A nanobody against a YlbF family regulator

The surface covered by this nanobody was a largely helical face of a YlbF family regulator from an Oscillospiraceae bacterium. Methionine, leucine and phenylalanine side chains formed a hydrophobic patch there, bordered by polar and charged residues. All structures and binding outcomes described here were computational estimates, and none was measured.

Target sequence: MNNMENILKKAHELGELLAESTELAEFQEMETAFFSDEDAQAAVAEYEKKSAELSKEMHSTAMTAEKLESFRQKMNENMAELTKNATAKAYLEAKSKFNRIITQVNEIIGYHIRGEEAGGCSGNCSGCSGCH

Starting nanobody: QVQLQESGGGLVQAGGSLRLSCATSTHTFGNLVFAWFRQAPGKEREFVAVLRVSDGSTDYANSVKNRFTISRDNAKNTVYLQMNSLKPEDTAVYYCAAFDINTVETGGRSEMNWGQGTQVTVSS

Structure prediction before any mutation:
């Protein structure tokens, strides 16, 4: 089996493991509930609208420390309002958990492709001692 | 929780250059807003530059415009501050700060996270 064929075989195996995961099953279940719930959909739409308005305001004048802190606080408040809808919250949480798995997989792949130097921990660890 | 590690500070002559780095190990690098602040002895901490990772947008304090450039390397989960044409008044401890704008799992409680700081000294 040539190297490309083996790479694709491993990719299929990874896909099968992801398809069997409880994280994907939960995300799919919450996604079905979300797309059947008009109130949850409206809550996410309002969150997105307010987030876009905050981003536009952020770019409209010169940045200051106070403006950055105000932006952080307003984004936090916007999310807190969204999460009052239990279906929207559950959907976004399940989506976030599954996306974290995908991100971790991509980080592992990236680690091996980059060929990290001995002792050079910048970019993939928060301390240089005992890099994984 | 976002842990930040600054590096790249040091002593440089006026007119010189330095590049500061701010590395993180978070799985959510793309959701972060990064900022550089600096604090000279006896002065309040002041804003230097900001970068939103999701769209690459940046902004700068007027005192550093056209001399400093904030940038990112998504593969290394790292943000940089390139400092050119340095002046003695740029001497300060430089701090990296960041917060996650996608806070569903914390119910909207994303906090500003700060690094320990790195010293930049510009001699005449």
């Amino acid at each position: 089996m040539n190297n490309m064929e083996n790479i694709l075989k491993k990719a299929h195996e990874l896909g099968e493991l992801l398809a069997e995961s409880t994280e994907l099953a939960e995300f799919q279940e919450m996604e079905t509930a979300f797309f059947s719930d008009e109130d949850a959909q409206a809550a996410v739409a309002e969150y997105e609208k307010k987030s876009a308005e905050l981003s536009k305001e952020m770019h409209s004048t010169a940045m200051t420390a106070e403006k950055l802190e105000s932006f952080r606080q307003k984004m936090n408040e916007n999310m807190a309002e969204l999460t009052k809808n239990a279906t929207a919250k559950a959907y976004l949480e399940a989506k976030s958990k599954f996306n974290r798995i995908i991100t971790q997989v991509n980080e592992i792949i990236g680690y091996h492709i980059r060929g990290e130097e001995a002792g050079g921990c910048s970019g993939n660890c928060s301390g240089c001692s005992g890099c994984h | 929780q976002v842990q930040l590690q600054e590096s790249g500070g040091g002593l440089v002559q006026a007119g010189g250059s330095l590049r500061l780095s701010c590395a993180t190990s978070t799985h959510t690098f793309g959701n972060l807003v990064f900022a550089w602040f600096r604090q000279a002895p006896g002065k309040e901490r002041e804003f230097v530059a900001v970068l939103r990772v999701s769209d690459g947008s940046t902004d700068y304090a007027n005192s550093v415009k056209n001399r400093f450039t904030i940038s990112r390397d998504n593969a290394k989960n790292t943000v940089y501050l390139q400092m050119n044409s340095l002046k003695p008044e740029d001497t300060a401890v430089y701090y990296c700060a960041a917060f996650d704008i996608n806070t569903v799992e914390t119910g909207g409680r994303s906090e500003m996270n700060w690094g320990q700081g790195t010293q930049v000294t510009v001699s005449s």

Residues are numbered sequentially along each chain, without an antibody scheme. At the start, the binder's F37, F47, V50, F99, I101 and M112 covered the target patch around M63, A65, L68, F71 and M75. The binder's CDR2 loop met target S55 and H59, while CDR3 reached across to target L92, E93, S96 and R100. Each variant was made from the template, meaning the best design up to that point.

1. The first variant combined V to I at position 33 in CDR1 with F to E at position 99 in CDR3. V33 had grazed target L68, while F99 had rested against L68, F71 and R72. The pair underperformed in silico and was dropped. In a different binding pose, I33 met target M63 and L68, and E99 kept only F71. Placing a carboxylate on a hydrophobic patch was a plausible cost, although the mutations were not tested separately.

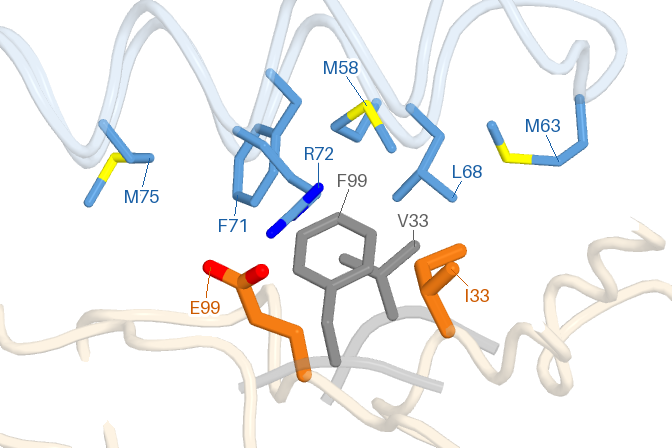
F to E at position 99 and V to I at position 33 near target M63, L68, F71 and R72, with old side chains in gray, new ones in orange and target residues in blue. Only one of the repeated predictions is pictured each time, with dashes for its possible hydrogen bonds; the text goes by what most predictions agree on, which may be fewer bonds.

2. S to Y at position 57 replaced a CDR2 serine that touched and hydrogen-bonded to target H59. The mutation was expected to enhance affinity, and this variant became the template. Y57 lay against target M58 and H59 and hydrogen-bonded to the M58 backbone, while binder N102 gained a hydrogen bond to target Y47. The ring probably covered surface that serine could not reach, while still offering a hydroxyl group.

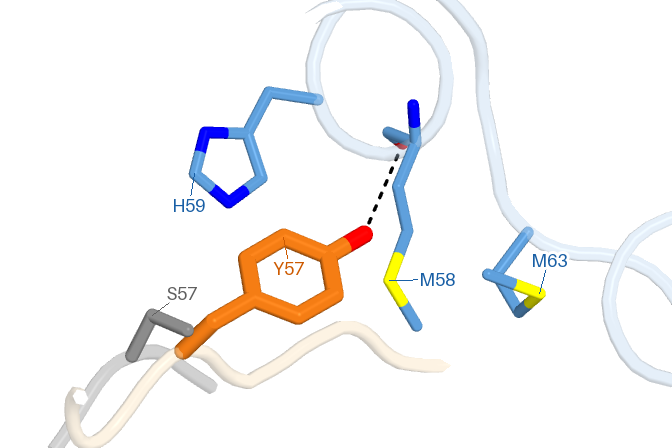
S to Y at position 57, with target M58, H59 and M63.

3. Y to N at position 57 was paired with R to I at position 109 in CDR3. The tyrosine had engaged target M58 and H59, whereas R109 had only brushed N76. By the model, this variant was far less likely to bind, and the template stood. The nanobody sat differently, with N57 hydrogen-bonded to the backbone of target M63 and I109 against M79, L92 and E93. Losing the ring may have loosened the original arrangement, or the isoleucine may have favored another.

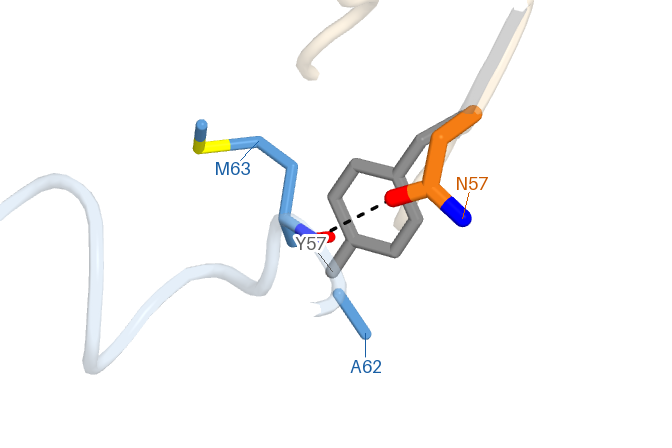
Y to N at position 57 near target A62 and M63, with the old binder laid onto the new pose.

4. R to V at position 52 exchanged a CDR2 arginine that hydrogen-bonded to target S55. The change was predicted to be harmless but offered no gain and was not kept. V52 lost the bond and made only faint contact with target M58. That bond apparently contributed little, as is common where water competes for polar groups.

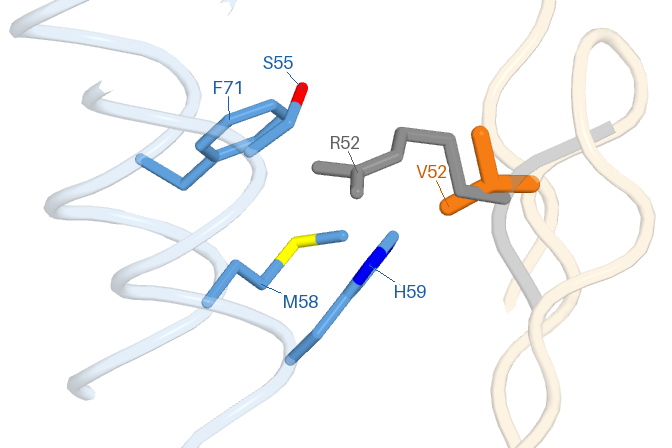
R to V at position 52, with target S55, M58, H59 and F71.

5. In CDR3, F to L at position 99 came with I to M at position 101. F99 had covered target L68, F71 and R72, and I101 had leaned on M75. The variant underperformed by a wide margin in silico and was discarded. It could not be placed reliably on the target, so its contacts were unknown. Both replacements were hydrophobic, which suggested that shape or aromatic character mattered at one or both positions.

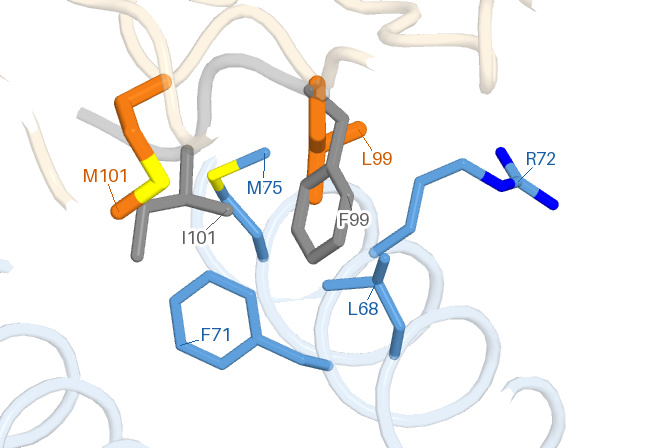
F to L at position 99 and I to M at position 101, with target L68, F71, R72 and M75.

6. E to T at position 105 altered a CDR3 glutamate that hydrogen-bonded to target S96. Reduced affinity was expected, so the glutamate stayed. T105 merely skimmed target E93, and the bond from binder N102 to target Y47 also disappeared. Threonine was probably too short to reach S96, and it offered no negative charge to the nearby target R100.

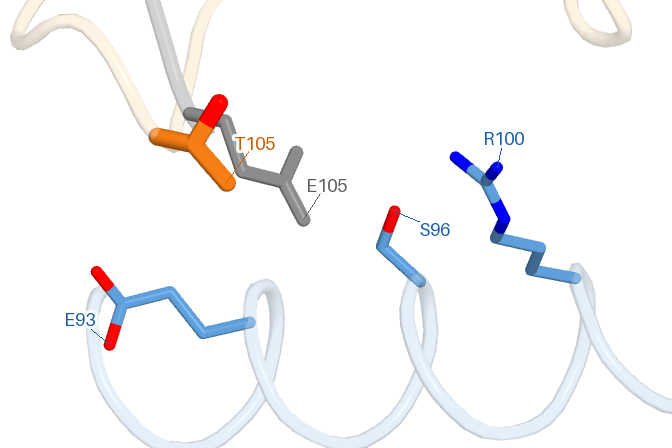
E to T at position 105, with target E93, S96 and R100.

7. Y to V at position 57 was combined with R to S at position 109. In the template, Y57 lay on target M58 and H59, and R109 was just within reach of N76. The combination was predicted to be very harmful and was rejected. No dependable binding geometry emerged. This second large setback on replacing Y57 pointed toward the ring, although R109 had changed both times too.

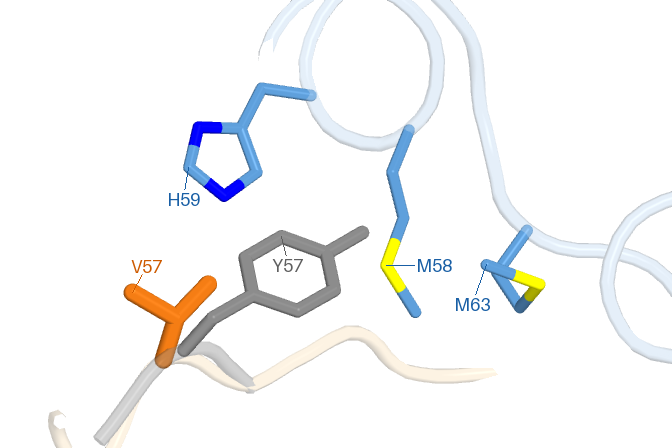
Y to V at position 57 near target M58, H59 and M63, with the variant laid onto the earlier design's pose.

8. I to V at position 101 shortened the side chain resting on target M75. The model found this variant about as likely to bind as the template, which was retained. V101 made light contact with target Y47, F71 and M75. The position seemed to tolerate a slightly smaller branched hydrophobic residue.

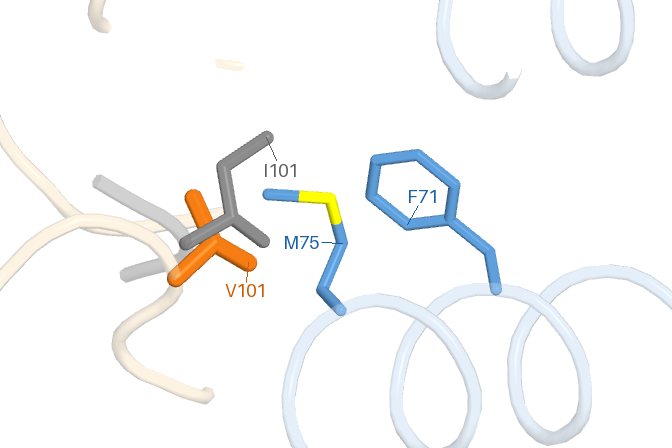
I to V at position 101, with target F71 and M75.

9. R to E at position 109 reversed the charge of a residue in marginal contact with target N76. Predicted affinity was essentially unchanged, and the mutation was not adopted. E109 remained at the fringe of N76, while the pose shifted and binder N102 lost its bond to target Y47. Tolerance of a charge reversal made the loss of Y57 the likelier cause in variants 3 and 7, though isoleucine and serine at position 109 were never tried alone.

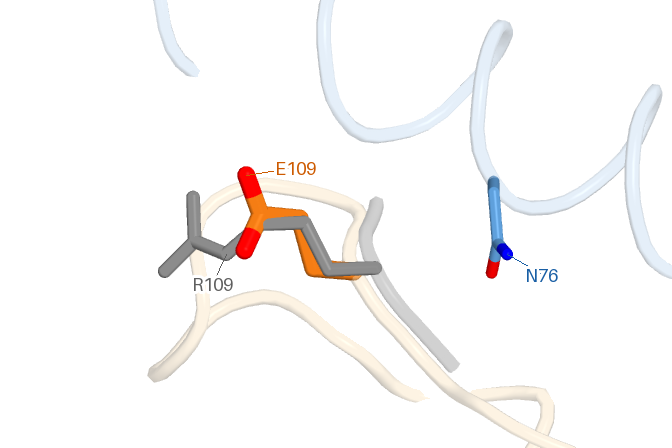
R to E at position 109, with target N76.

10. R to Q at position 52 accompanied V to P at position 104 in CDR3. R52 had hydrogen-bonded to target S55, and V104 had sat against M79, L92 and E93. This variant outperformed the template in silico and replaced it. Q52 lightly touched target S55, M58, H59 and F71. P104 nestled against target L92, E93 and S96, and binder E105 gained contact with E93. Proline restricts the backbone and may have held the loop in a suitable shape, but neither mutation was isolated, so the gain belonged to the pair.

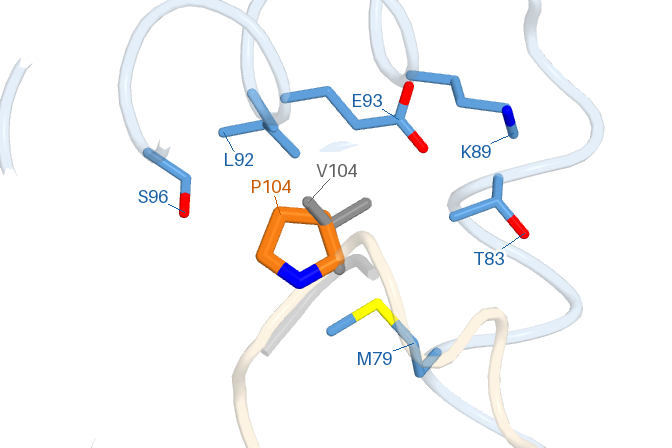
V to P at position 104, with target M79, L92, E93 and S96 among the residues drawn.

11. M to W at position 112 enlarged a CDR3 residue lying against target L68 and R72. The mutation was predicted to be neutral and was left out. W112 kept those contacts and added a hydrogen bond to target E69. Binder V50 gained contact with target L68, but framework residue F37 lost its hold on A65 and L68. The gains and losses may have cancelled.

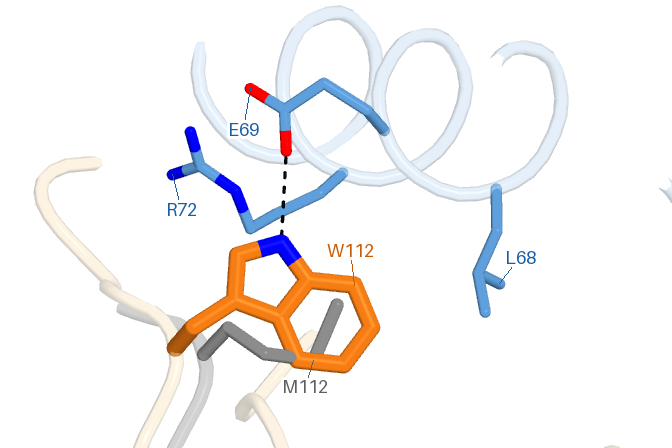
M to W at position 112, with target L68, E69 and R72.

12. G to S at position 30 changed a CDR1 residue with no persistent target contact. The variant performed on a par with the template in silico and was not carried forward. Although the pose shifted, S30 likewise found no lasting partner, which probably explained the indifference.

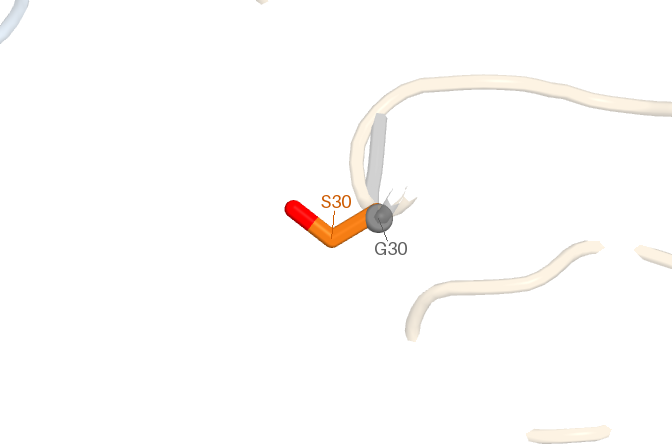
G to S at position 30, with no target residue close enough to be drawn.

13. I to E at position 101 was made together with T to G at position 103 in CDR3. I101 had contacted target M75 and hydrogen-bonded through its backbone to Y47, while T103 had grazed M79. The model rated binding less likely, and the template was kept. In a shifted pose, E101 still met M75 but lacked the bond to Y47. Binder Q52 gained a hydrogen bond to target H59, while binder E105 lost its contacts with E93 and S96. Either a charge beside methionine or a more flexible loop could have been responsible.

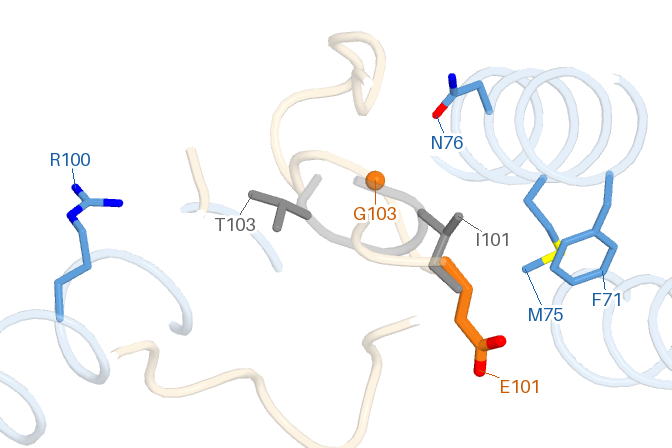
I to E at position 101 and T to G at position 103, with target F71, M75, N76 and R100.

14. T to G at position 103 was then made alone, removing the side chain that brushed target M79. It was expected to reduce affinity and was set aside. G103 still brushed M79, while binder P104 gained contact with that residue and binder E105 lost contact with target E93. These small changes did not clearly explain the result, but glycine may have made the loop costlier to order. Because this mutation sufficed for a predicted loss, variant 13 could not establish that E101 was harmful.

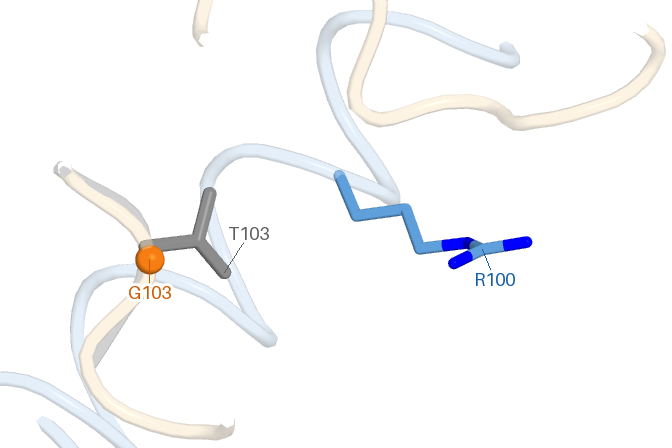
T to G at position 103, with target R100.

15. D to T at position 55 removed a charge from a CDR2 residue at the edge of target H59. No appreciable change in affinity was predicted, and the template remained. T55 touched H59 just as lightly, suggesting that neither side chain contributed much.

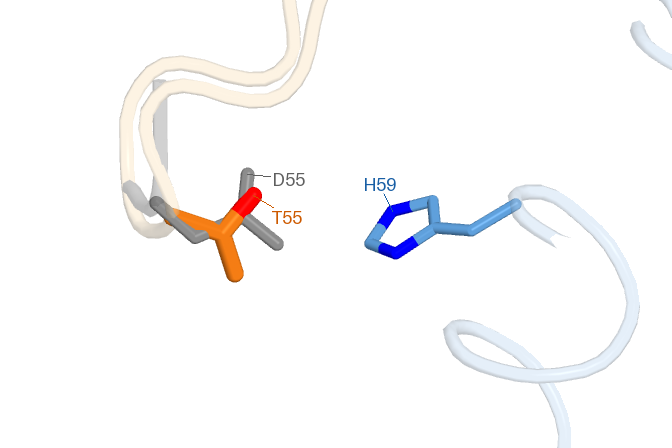
D to T at position 55, with target H59.

The best design overall was variant 10, which carried S to Y at position 57, R to Q at position 52 and V to P at position 104. By the model, it was far more likely to bind than the starting nanobody, and its interface was predicted with confidence.

Final nanobody: QVQLQESGGGLVQAGGSLRLSCATSTHTFGNLVFAWFRQAPGKEREFVAVLQVSDGYTDYANSVKNRFTISRDNAKNTVYLQMNSLKPEDTAVYYCAAFDINTPETGGRSEMNWGQGTQVTVSS

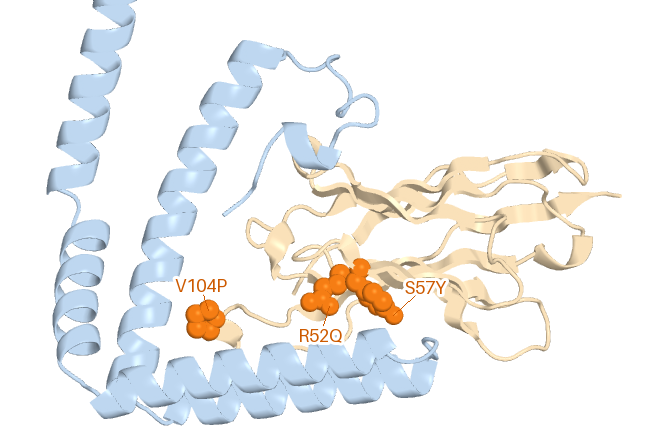
The whole final complex, with the target in pale blue, the binder in pale orange and the side chains that differ from the start as orange spheres.

Taken together, the predictions favored a well-fitted hydrophobic center, with binder F99 against target L68, F71 and R72, and isoleucine or valine at position 101 beside M75. The binder's F37, F47, V50 and M112 completed that cover, while its D59 bonded to the backbone of target M63 and its S110 backbone to target R72 and N76. Of these supporting residues, only M112 was varied, and tryptophan served about equally well.

On the flanks, the predictions favored tyrosine at binder position 57 against target M58 and H59, and glutamate at 105, which finally hydrogen-bonded to target S96 and formed a salt bridge with R100. Proline at 104, beside target L92 and E93, was favored in combination with glutamine at 52. The single mutations tried at binder positions 30, 52, 55 and 109 made little difference. The changes to avoid, by the model, were glycine at 103, threonine at 105 and, on the evidence of paired mutations only, replacement of the aromatic rings at 57 and 99.